Interviewer: The target is an archaeal CBS domain-containing protein: MVLVAKDIVEKDFLSLPRNMSALEAARQMKARSHGFVIIAPGGGDPEGIVTEWDFLAKIVAEGMDPTGVKLGDIMTSNLVSVDANEGIDQVAQIMTQKGIRRVLVISDHKVLGIITAKTMLSRLKEYIDRVSSQIARLQSPMY

The starting design is a 67-residue minibinder: QEVRSEDYDLNRLSEQKRFARAVRRMAARYNDPQLMEIARILDDLIKVFEAFNLGDDASDDGPYDAQ

Structure prediction before any mutation:
């Protein structure tokens, strides 16, 4: 059985428009448990991603006023996407081939969520633990 | 023979590599095609972690995945 992108995707995400101020975006992110937002027009295609690091590095460390900074000014716009039914082997190959660690998941022309290399590692270790336990039980010396 | 992720500090690159070797040995020992595919995916992920954390054995996934 091959796992697909929707099996490991983080679906609980915030989407905000590029012209929203960084301050307002930070307030919305504070009300949620997510460390990133997807930048997209309402009902439109994703344009970028902003992470908590972007606030620190591009606003606070630069001494900028967050009321005057727009999400479009600090977003990363080099987004790569896969279909929700894409095999996770293909997702991993895309990450290595393109030199990226985040991939968007698209279902029915909408952002379903995001996959990171760390999230993939976390899900794979859970799967490996389960398979290893099953194999160990079947191969027990008591048989 | 049992591979348990809790025996590895998977926040560190050297431990990720040790874990991957253990998984690949298990996949080969039991000739499990799905586990072999998972081992291959794990190897690819480790290359990604290595590429983003050059010069440091400890894995640092950057701002989104970090602290």
């Amino acid at each position: 059985m091959v796992l697909v992108a929707k099996d490991i995707v983080e679906k609980d995400f915030l989407s905000l428009p590029r012209n929203m101020s960084a301050l307002e975006a930070a307030r919305q992110m504070k009300a949620r448990s997510h460390g990133f937002v997807i930048i997209a027009p309402g009902g439109g295609d994703p344009e970028g991603i902003v992470t908590e690091w972007d606030f620190l590095a591009k606003i606070v460390a630069e001494g900028m006023d967050p009321t005057g900074v727009k999400l479009g000014d600090i977003m990363t716009s080099n987004l790569v996407s896969v279909d929700a039914n894409e095999g996770i082997d293909q997702v991993a190959q895309i990450m290595t081939q393109k030199g990226i660690r985040r991939v968007l998941v698209i279902s029915d022309h909408k952002v379903l969520g995001i996959i990171t290399a760390k999230t993939m590692l976390s899900r794979l270790k859970e799967y490996i633990d389960r398979v290893s336990s099953q194999i160990a039980r079947l191969q027990s010396p008591m048989y | 023979q049992e591979v348990r992720s809790e025996d590895y500090d998977l926040n560190r690159l050297s431990e990720q590599k040790r874990f991957a070797r253990a998984v690949r040995r298990m996949a080969a020992r039991y000739n499990d095609p799905q586990l072999m595919e998972i081992a291959r995916i794990l190897d690819d992920l480790i290359k990604v972690f290595e590429a983003f954390n050059l010069g440091d054995d400890a894995s640092d996934d950057g701002p989104y995945d970090a602290q």

Where do they meet?

Designer: Every structure and every effect on binding here is computed, not measured. The binder's two helices cover a nonpolar stretch of the target that includes Ala117, Met120, Leu121, Leu124 and Ile128. Its N-terminal loop runs past target Lys125, Asp129 and Ser132, while its C-terminal loop reaches target Trp53 and Arg102. Each mutant is compared with the template, meaning the best design so far.

Interviewer: What happens with p.Ser5Lys and p.Met26Tyr together?

Designer: The modelled interaction gets much weaker. Binder Ser5, in the N-terminal loop, hydrogen-bonds to target Asp129 through both backbone and side chain; lysine forms a salt bridge instead. On the first helix, Tyr26 reaches target Ile135, Leu138 and Gln139, where methionine touched Ser132. The binder shifts and its Val23 leaves target Ile128. Neither edit can be blamed alone.

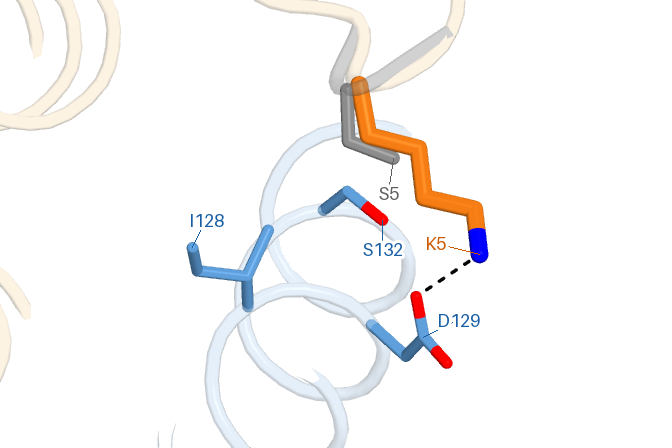
The p.Ser5Lys edit by target Ile128, Asp129 and Ser132, with the old binder laid onto the new pose, the old side chain gray, the new one orange and target residues blue. Dashes in these pictures mark polar contacts in a single prediction; the text follows the consensus of the predictions, so the two can differ.

Interviewer: And p.Ser5Tyr with p.Val23His?

Designer: That pair is expected to hurt badly. Tyrosine touches target Ile128 and Asp129 but loses serine's hydrogen bonds. Histidine, on the first helix, still meets Ile128, offering a polar ring to a nonpolar partner. Both Ser5 replacements give up the same bonds, which suggests they matter, though neither comes alone.

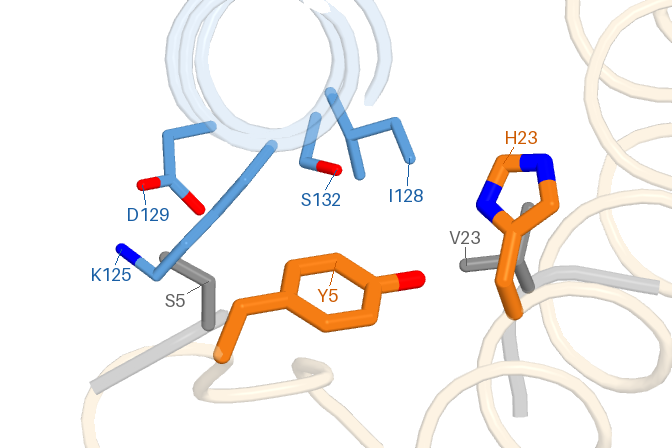
The p.Ser5Tyr and p.Val23His edits with target Lys125, Ile128, Asp129 and Ser132.

Interviewer: On the second helix, what about p.Phe49Leu with p.Phe52Tyr?

Designer: Predicted binding is about the same. Leucine keeps target Ala117 but no longer reaches Lys118 or Leu121. Tyrosine stays against the target's Gly99 to Arg101 loop and adds hydrogen bonds to its backbone. A loss and a gain may cancel, or both may be minor. The template stays.

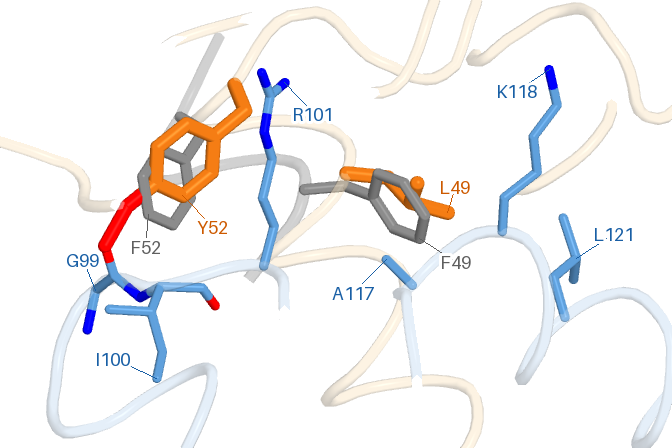
The p.Phe49Leu and p.Phe52Tyr edits with target Gly99, Ile100, Arg101, Ala117 and Leu121.

Interviewer: What does p.Ala51Met do?

Designer: This mutant is predicted to bind more weakly. Alanine, on the second helix, has no steady partner, and methionine reaches target Thr96. But the binder moves, and its Ser5 loses the backbone bond to target Asp129. The longer side chain may not fit the original pose.

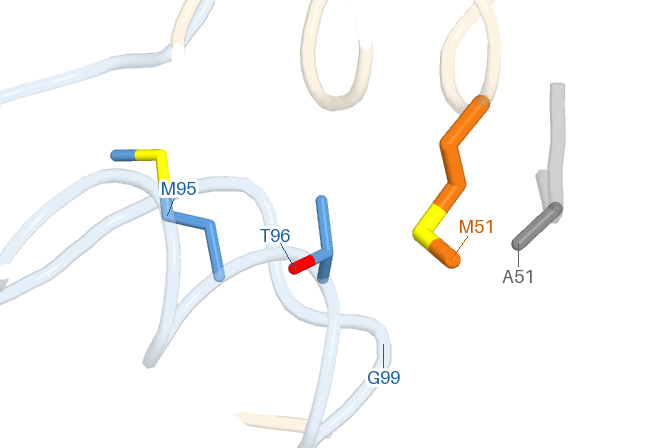
The p.Ala51Met edit near target Met95, Thr96 and Gly99.

Interviewer: How about p.Asn11Gln plus p.Ile38Leu?

Designer: The modelled interaction gets far weaker. Binder Asn11 is a loop residue without steady target contact, whereas Ile38, on the second helix, rests against target Leu124, Tyr127 and Ile128. The mutant cannot be placed reliably, so contacts don't explain why such conservative edits cost so much.

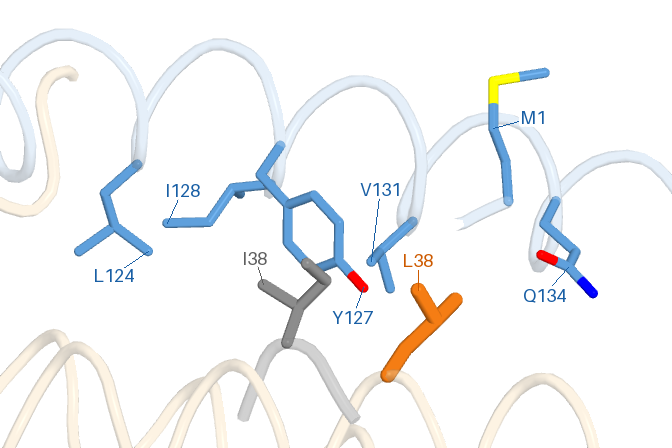
The p.Ile38Leu edit among target Met1, Leu124, Tyr127 and Ile128.

Interviewer: And p.Val3Arg?

Designer: It is expected to hurt greatly. Binder Val3 hydrogen-bonds to target Ser132 through its backbone, which arginine could do in principle. Perhaps a long, charged side chain unsettles the loop, but the mutant's position is too uncertain to tell.

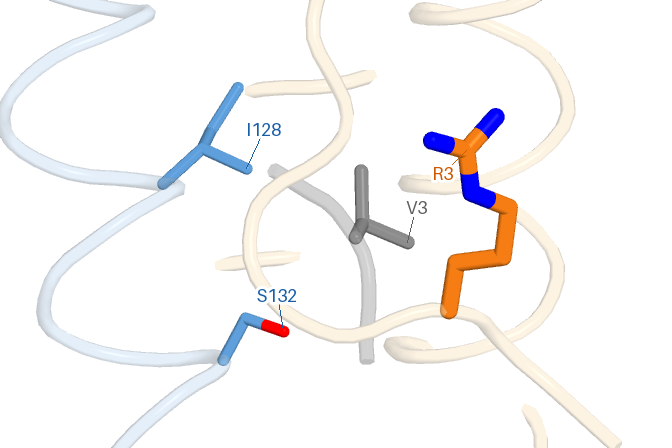
The p.Val3Arg edit, laid onto the earlier pose, beside target Ile128 and Ser132.

Interviewer: What comes of p.Leu45Glu?

Designer: Much weaker predicted binding. Leucine projects from the second helix onto target Ala117, Met120 and Leu121. Glutamate leaves them for target Leu124, and the binder shifts, breaking backbone bonds to target Asp129 and Ser132. Burying a charge in that nonpolar patch is probably too costly.

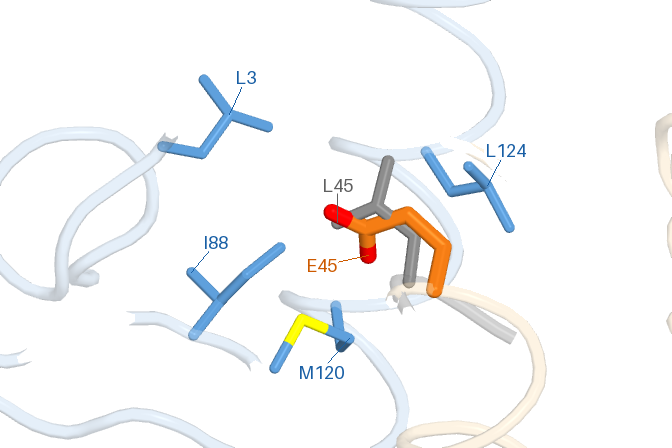
The p.Leu45Glu edit near target Ile88, Met120 and Leu124, with the old binder laid onto the new pose.

Interviewer: What about p.Val23Ile with p.Tyr64Glu?

Designer: Together they weaken the modelled interaction. Isoleucine keeps the contact with target Ile128. In the C-terminal loop, glutamate makes a salt bridge to target Arg102, where tyrosine lay against it. Binder Ile38 also loses target Leu124. A charge pair may be a poor trade for a ring, but the edits aren't separated.

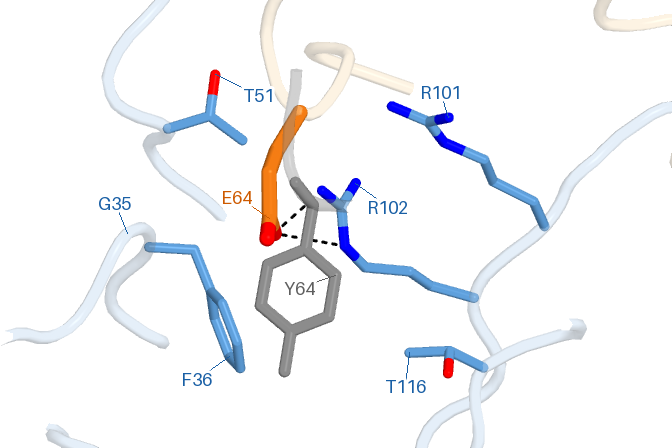
The p.Tyr64Glu edit with target Phe36, Thr51, Arg101 and Arg102.

Interviewer: And p.Asn11Gln with p.Val23Phe?

Designer: That mutant is predicted to bind far more weakly, and it has no dependable placement. Phenylalanine might crowd target Ile128, where valine fits. However, both mutants carrying p.Asn11Gln fare this way, so the loop edit could equally be responsible.

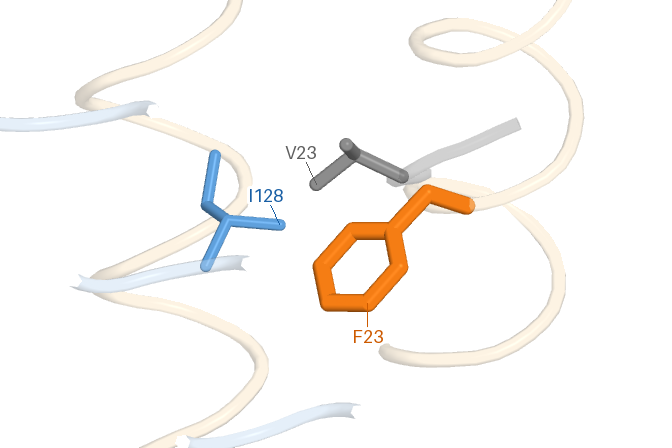
The p.Val23Phe edit, laid onto the earlier pose, beside target Ile128.

Interviewer: How does p.Asp44Tyr fare?

Designer: The modelled interaction is essentially unchanged. Aspartate, on the second helix, touches target Ala92. Tyrosine also covers target Gln93 and Thr96, with a backbone hydrogen bond to the latter. The extra contact brings no evident benefit, and the edit isn't kept.

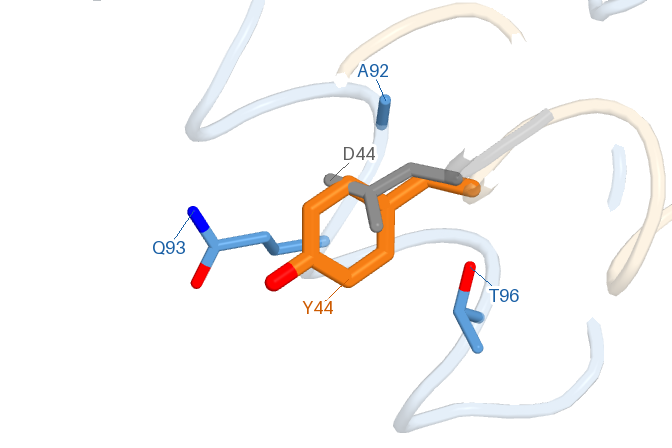
The p.Asp44Tyr edit against target Ala92, Gln93 and Thr96.

Interviewer: What of p.Leu10Glu with p.Leu45Met?

Designer: They are expected to hurt severely. In the template, loop residue Leu10 leans on target Lys125 and Leu45 fills the patch around target Met120. Glutamate might seem to suit a lysine, and methionine stays nonpolar, yet no trustworthy arrangement emerges to show which edit is at fault.

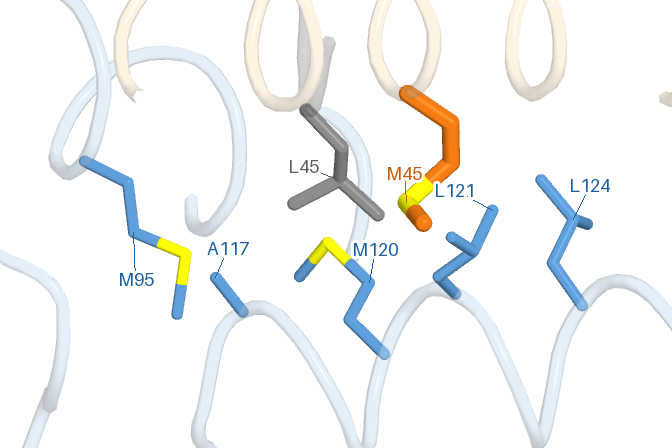
The p.Leu45Met edit among target Ala117, Met120, Leu121 and Leu124.

Interviewer: And p.Tyr30Gln?

Designer: Predicted binding weakens. Tyrosine, on the first helix, lies against target Ile135 and Gln139. Glutamine keeps Gln139 and bonds to the backbone of target Leu138, but loses Ile135 as the binder shifts. The ring probably helps hold the helix in register.

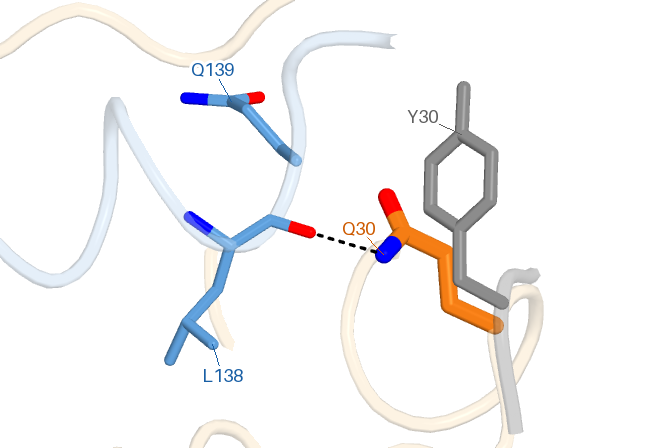
The p.Tyr30Gln edit near target Leu138 and Gln139, with the old binder laid onto the new pose.

Interviewer: What does p.Asp32Ser do?

Designer: It is expected to help, and this mutant becomes the template. Position 32 lies in the loop between the binder's helices, and neither residue steadily touches the target. Elsewhere, contacts with target Met1 and Leu124 are actually lost, so the interface doesn't explain the gain. An effect on the turn itself is possible.

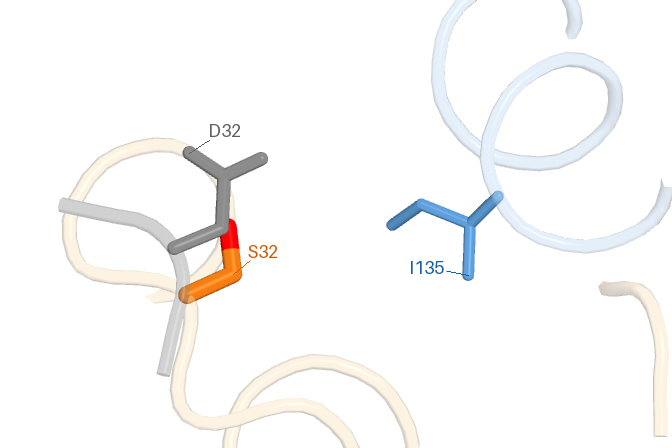
The p.Asp32Ser edit with target Ile135.

Interviewer: On that template, how about p.Glu2Ile with p.Leu10Phe?

Designer: The modelled interaction gets stronger, and both edits carry forward. Glutamate touched target Ser132 and Ser133; isoleucine meets Ser132 and the nonpolar Ile135. Phenylalanine keeps leucine's contact with target Lys125 and extends to Leu121. Binder Ile38 and Ile41 also regain target Leu124. More nonpolar surface plausibly seats the N-terminal loop better, though the credit belongs to the pair.

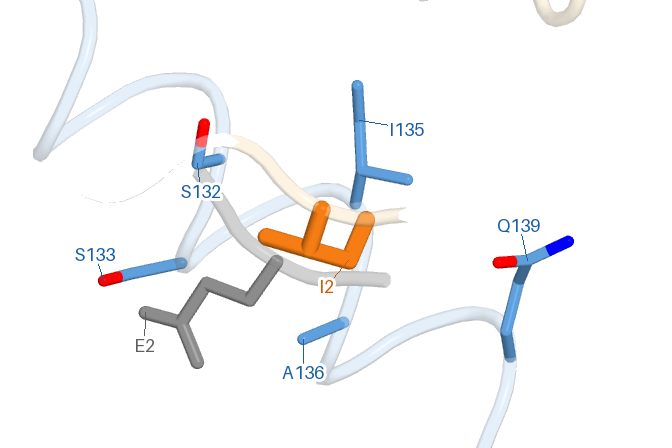
The p.Glu2Ile edit near target Ser132, Ser133, Ile135 and Ala136.

Interviewer: And p.Leu45Phe?

Designer: This mutant is predicted to bind more weakly. The ring keeps leucine's partners and adds target Leu124, but binder Leu42 loses that same residue, and binder Tyr30 loses a hydrogen bond to target Gln139. Taken with the glutamate mutant, this suggests the patch selects for size as well as nonpolar character.

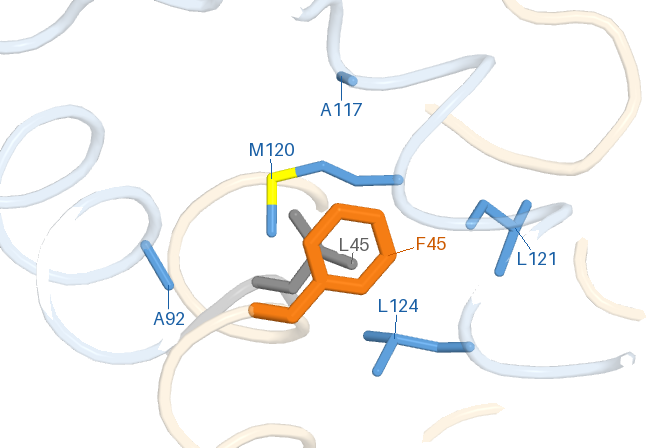
The p.Leu45Phe edit among target Ala117, Met120, Leu121 and Leu124.

Interviewer: What happens with p.Ile38Ala and p.Asp61Phe?

Designer: Tighter binding is predicted, so both join the template. Alanine keeps target Tyr127 and Ile128 while giving up Met1 and Leu124. In the C-terminal loop, Asp61 sat beside the like-charged target Glu52, with a backbone bond to Trp53. Phenylalanine lies against target Glu52, Trp53 and Leu56, and its backbone bonds to Arg101 instead. Replacing repulsion with nonpolar contact is a plausible reason, but neither edit is isolated.

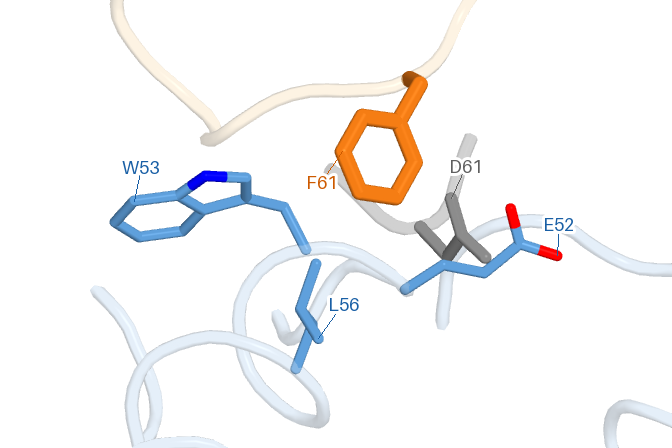
The p.Asp61Phe edit by target Glu52, Trp53 and Leu56, with the old binder laid onto the new pose.

Interviewer: And p.Leu35Phe?

Designer: It makes little difference to predicted binding. Leucine, early in the second helix, touches target Ile128 and Val131. Phenylalanine adds target Ser132 and Ile135, but binder Met26 loses exactly those, so the ring may simply take over a neighbour's job. Leucine stays.

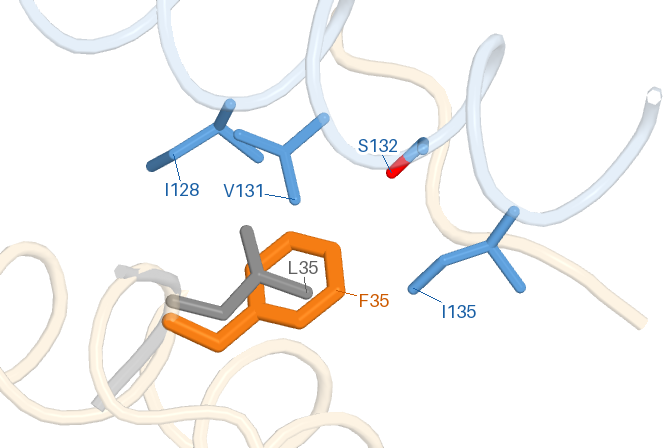
The p.Leu35Phe edit with target Ile128, Val131, Ser132 and Ile135.

Interviewer: Which design comes out best overall?

Designer: The one carrying p.Glu2Ile, p.Leu10Phe, p.Asp32Ser, p.Ile38Ala and p.Asp61Phe. It is predicted to bind far more tightly than the start, with a confidently modelled interface.

Its sequence is: QIVRSEDYDFNRLSEQKRFARAVRRMAARYNSPQLMEAARILDDLIKVFEAFNLGDDASDFGPYDAQ

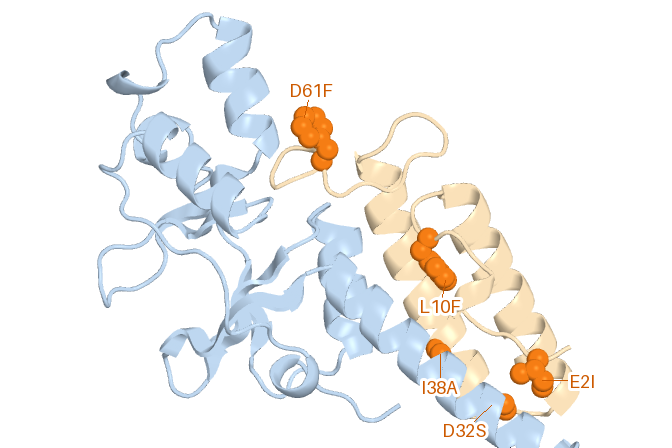
The whole final complex, with the target pale blue, the binder pale orange and side chains that differ from the start as orange spheres.

Interviewer: So what does this target want from a binder?

Designer: The predictions favor a nonpolar core of well-matched size. Binder Leu45 sits on target Ala117, Met120 and Leu121, while binder Phe19, Val23, Leu35 and Ala38 surround target Ile128. Aromatic rings at binder positions 30 and 52 cover target Ile135 and the Gly99 loop, respectively.

They also favor anchoring both ends. At the N-terminus, that means binder Ser5 and the Val3 backbone bonding to target Asp129 and Ser132, with nonpolar side chains at positions 2 and 10. At the C-terminus, it means rings at 61 and 64, against target Trp53 and Arg102. Most evidence for these loops comes from paired edits. Between the helices, serine is preferred to aspartate at 32.

The predictions argue against charge or extra bulk at binder position 45, arginine at 3, glutamine at 30 and methionine at 51. They also caution against added contacts that shift the binder or merely displace a neighbour.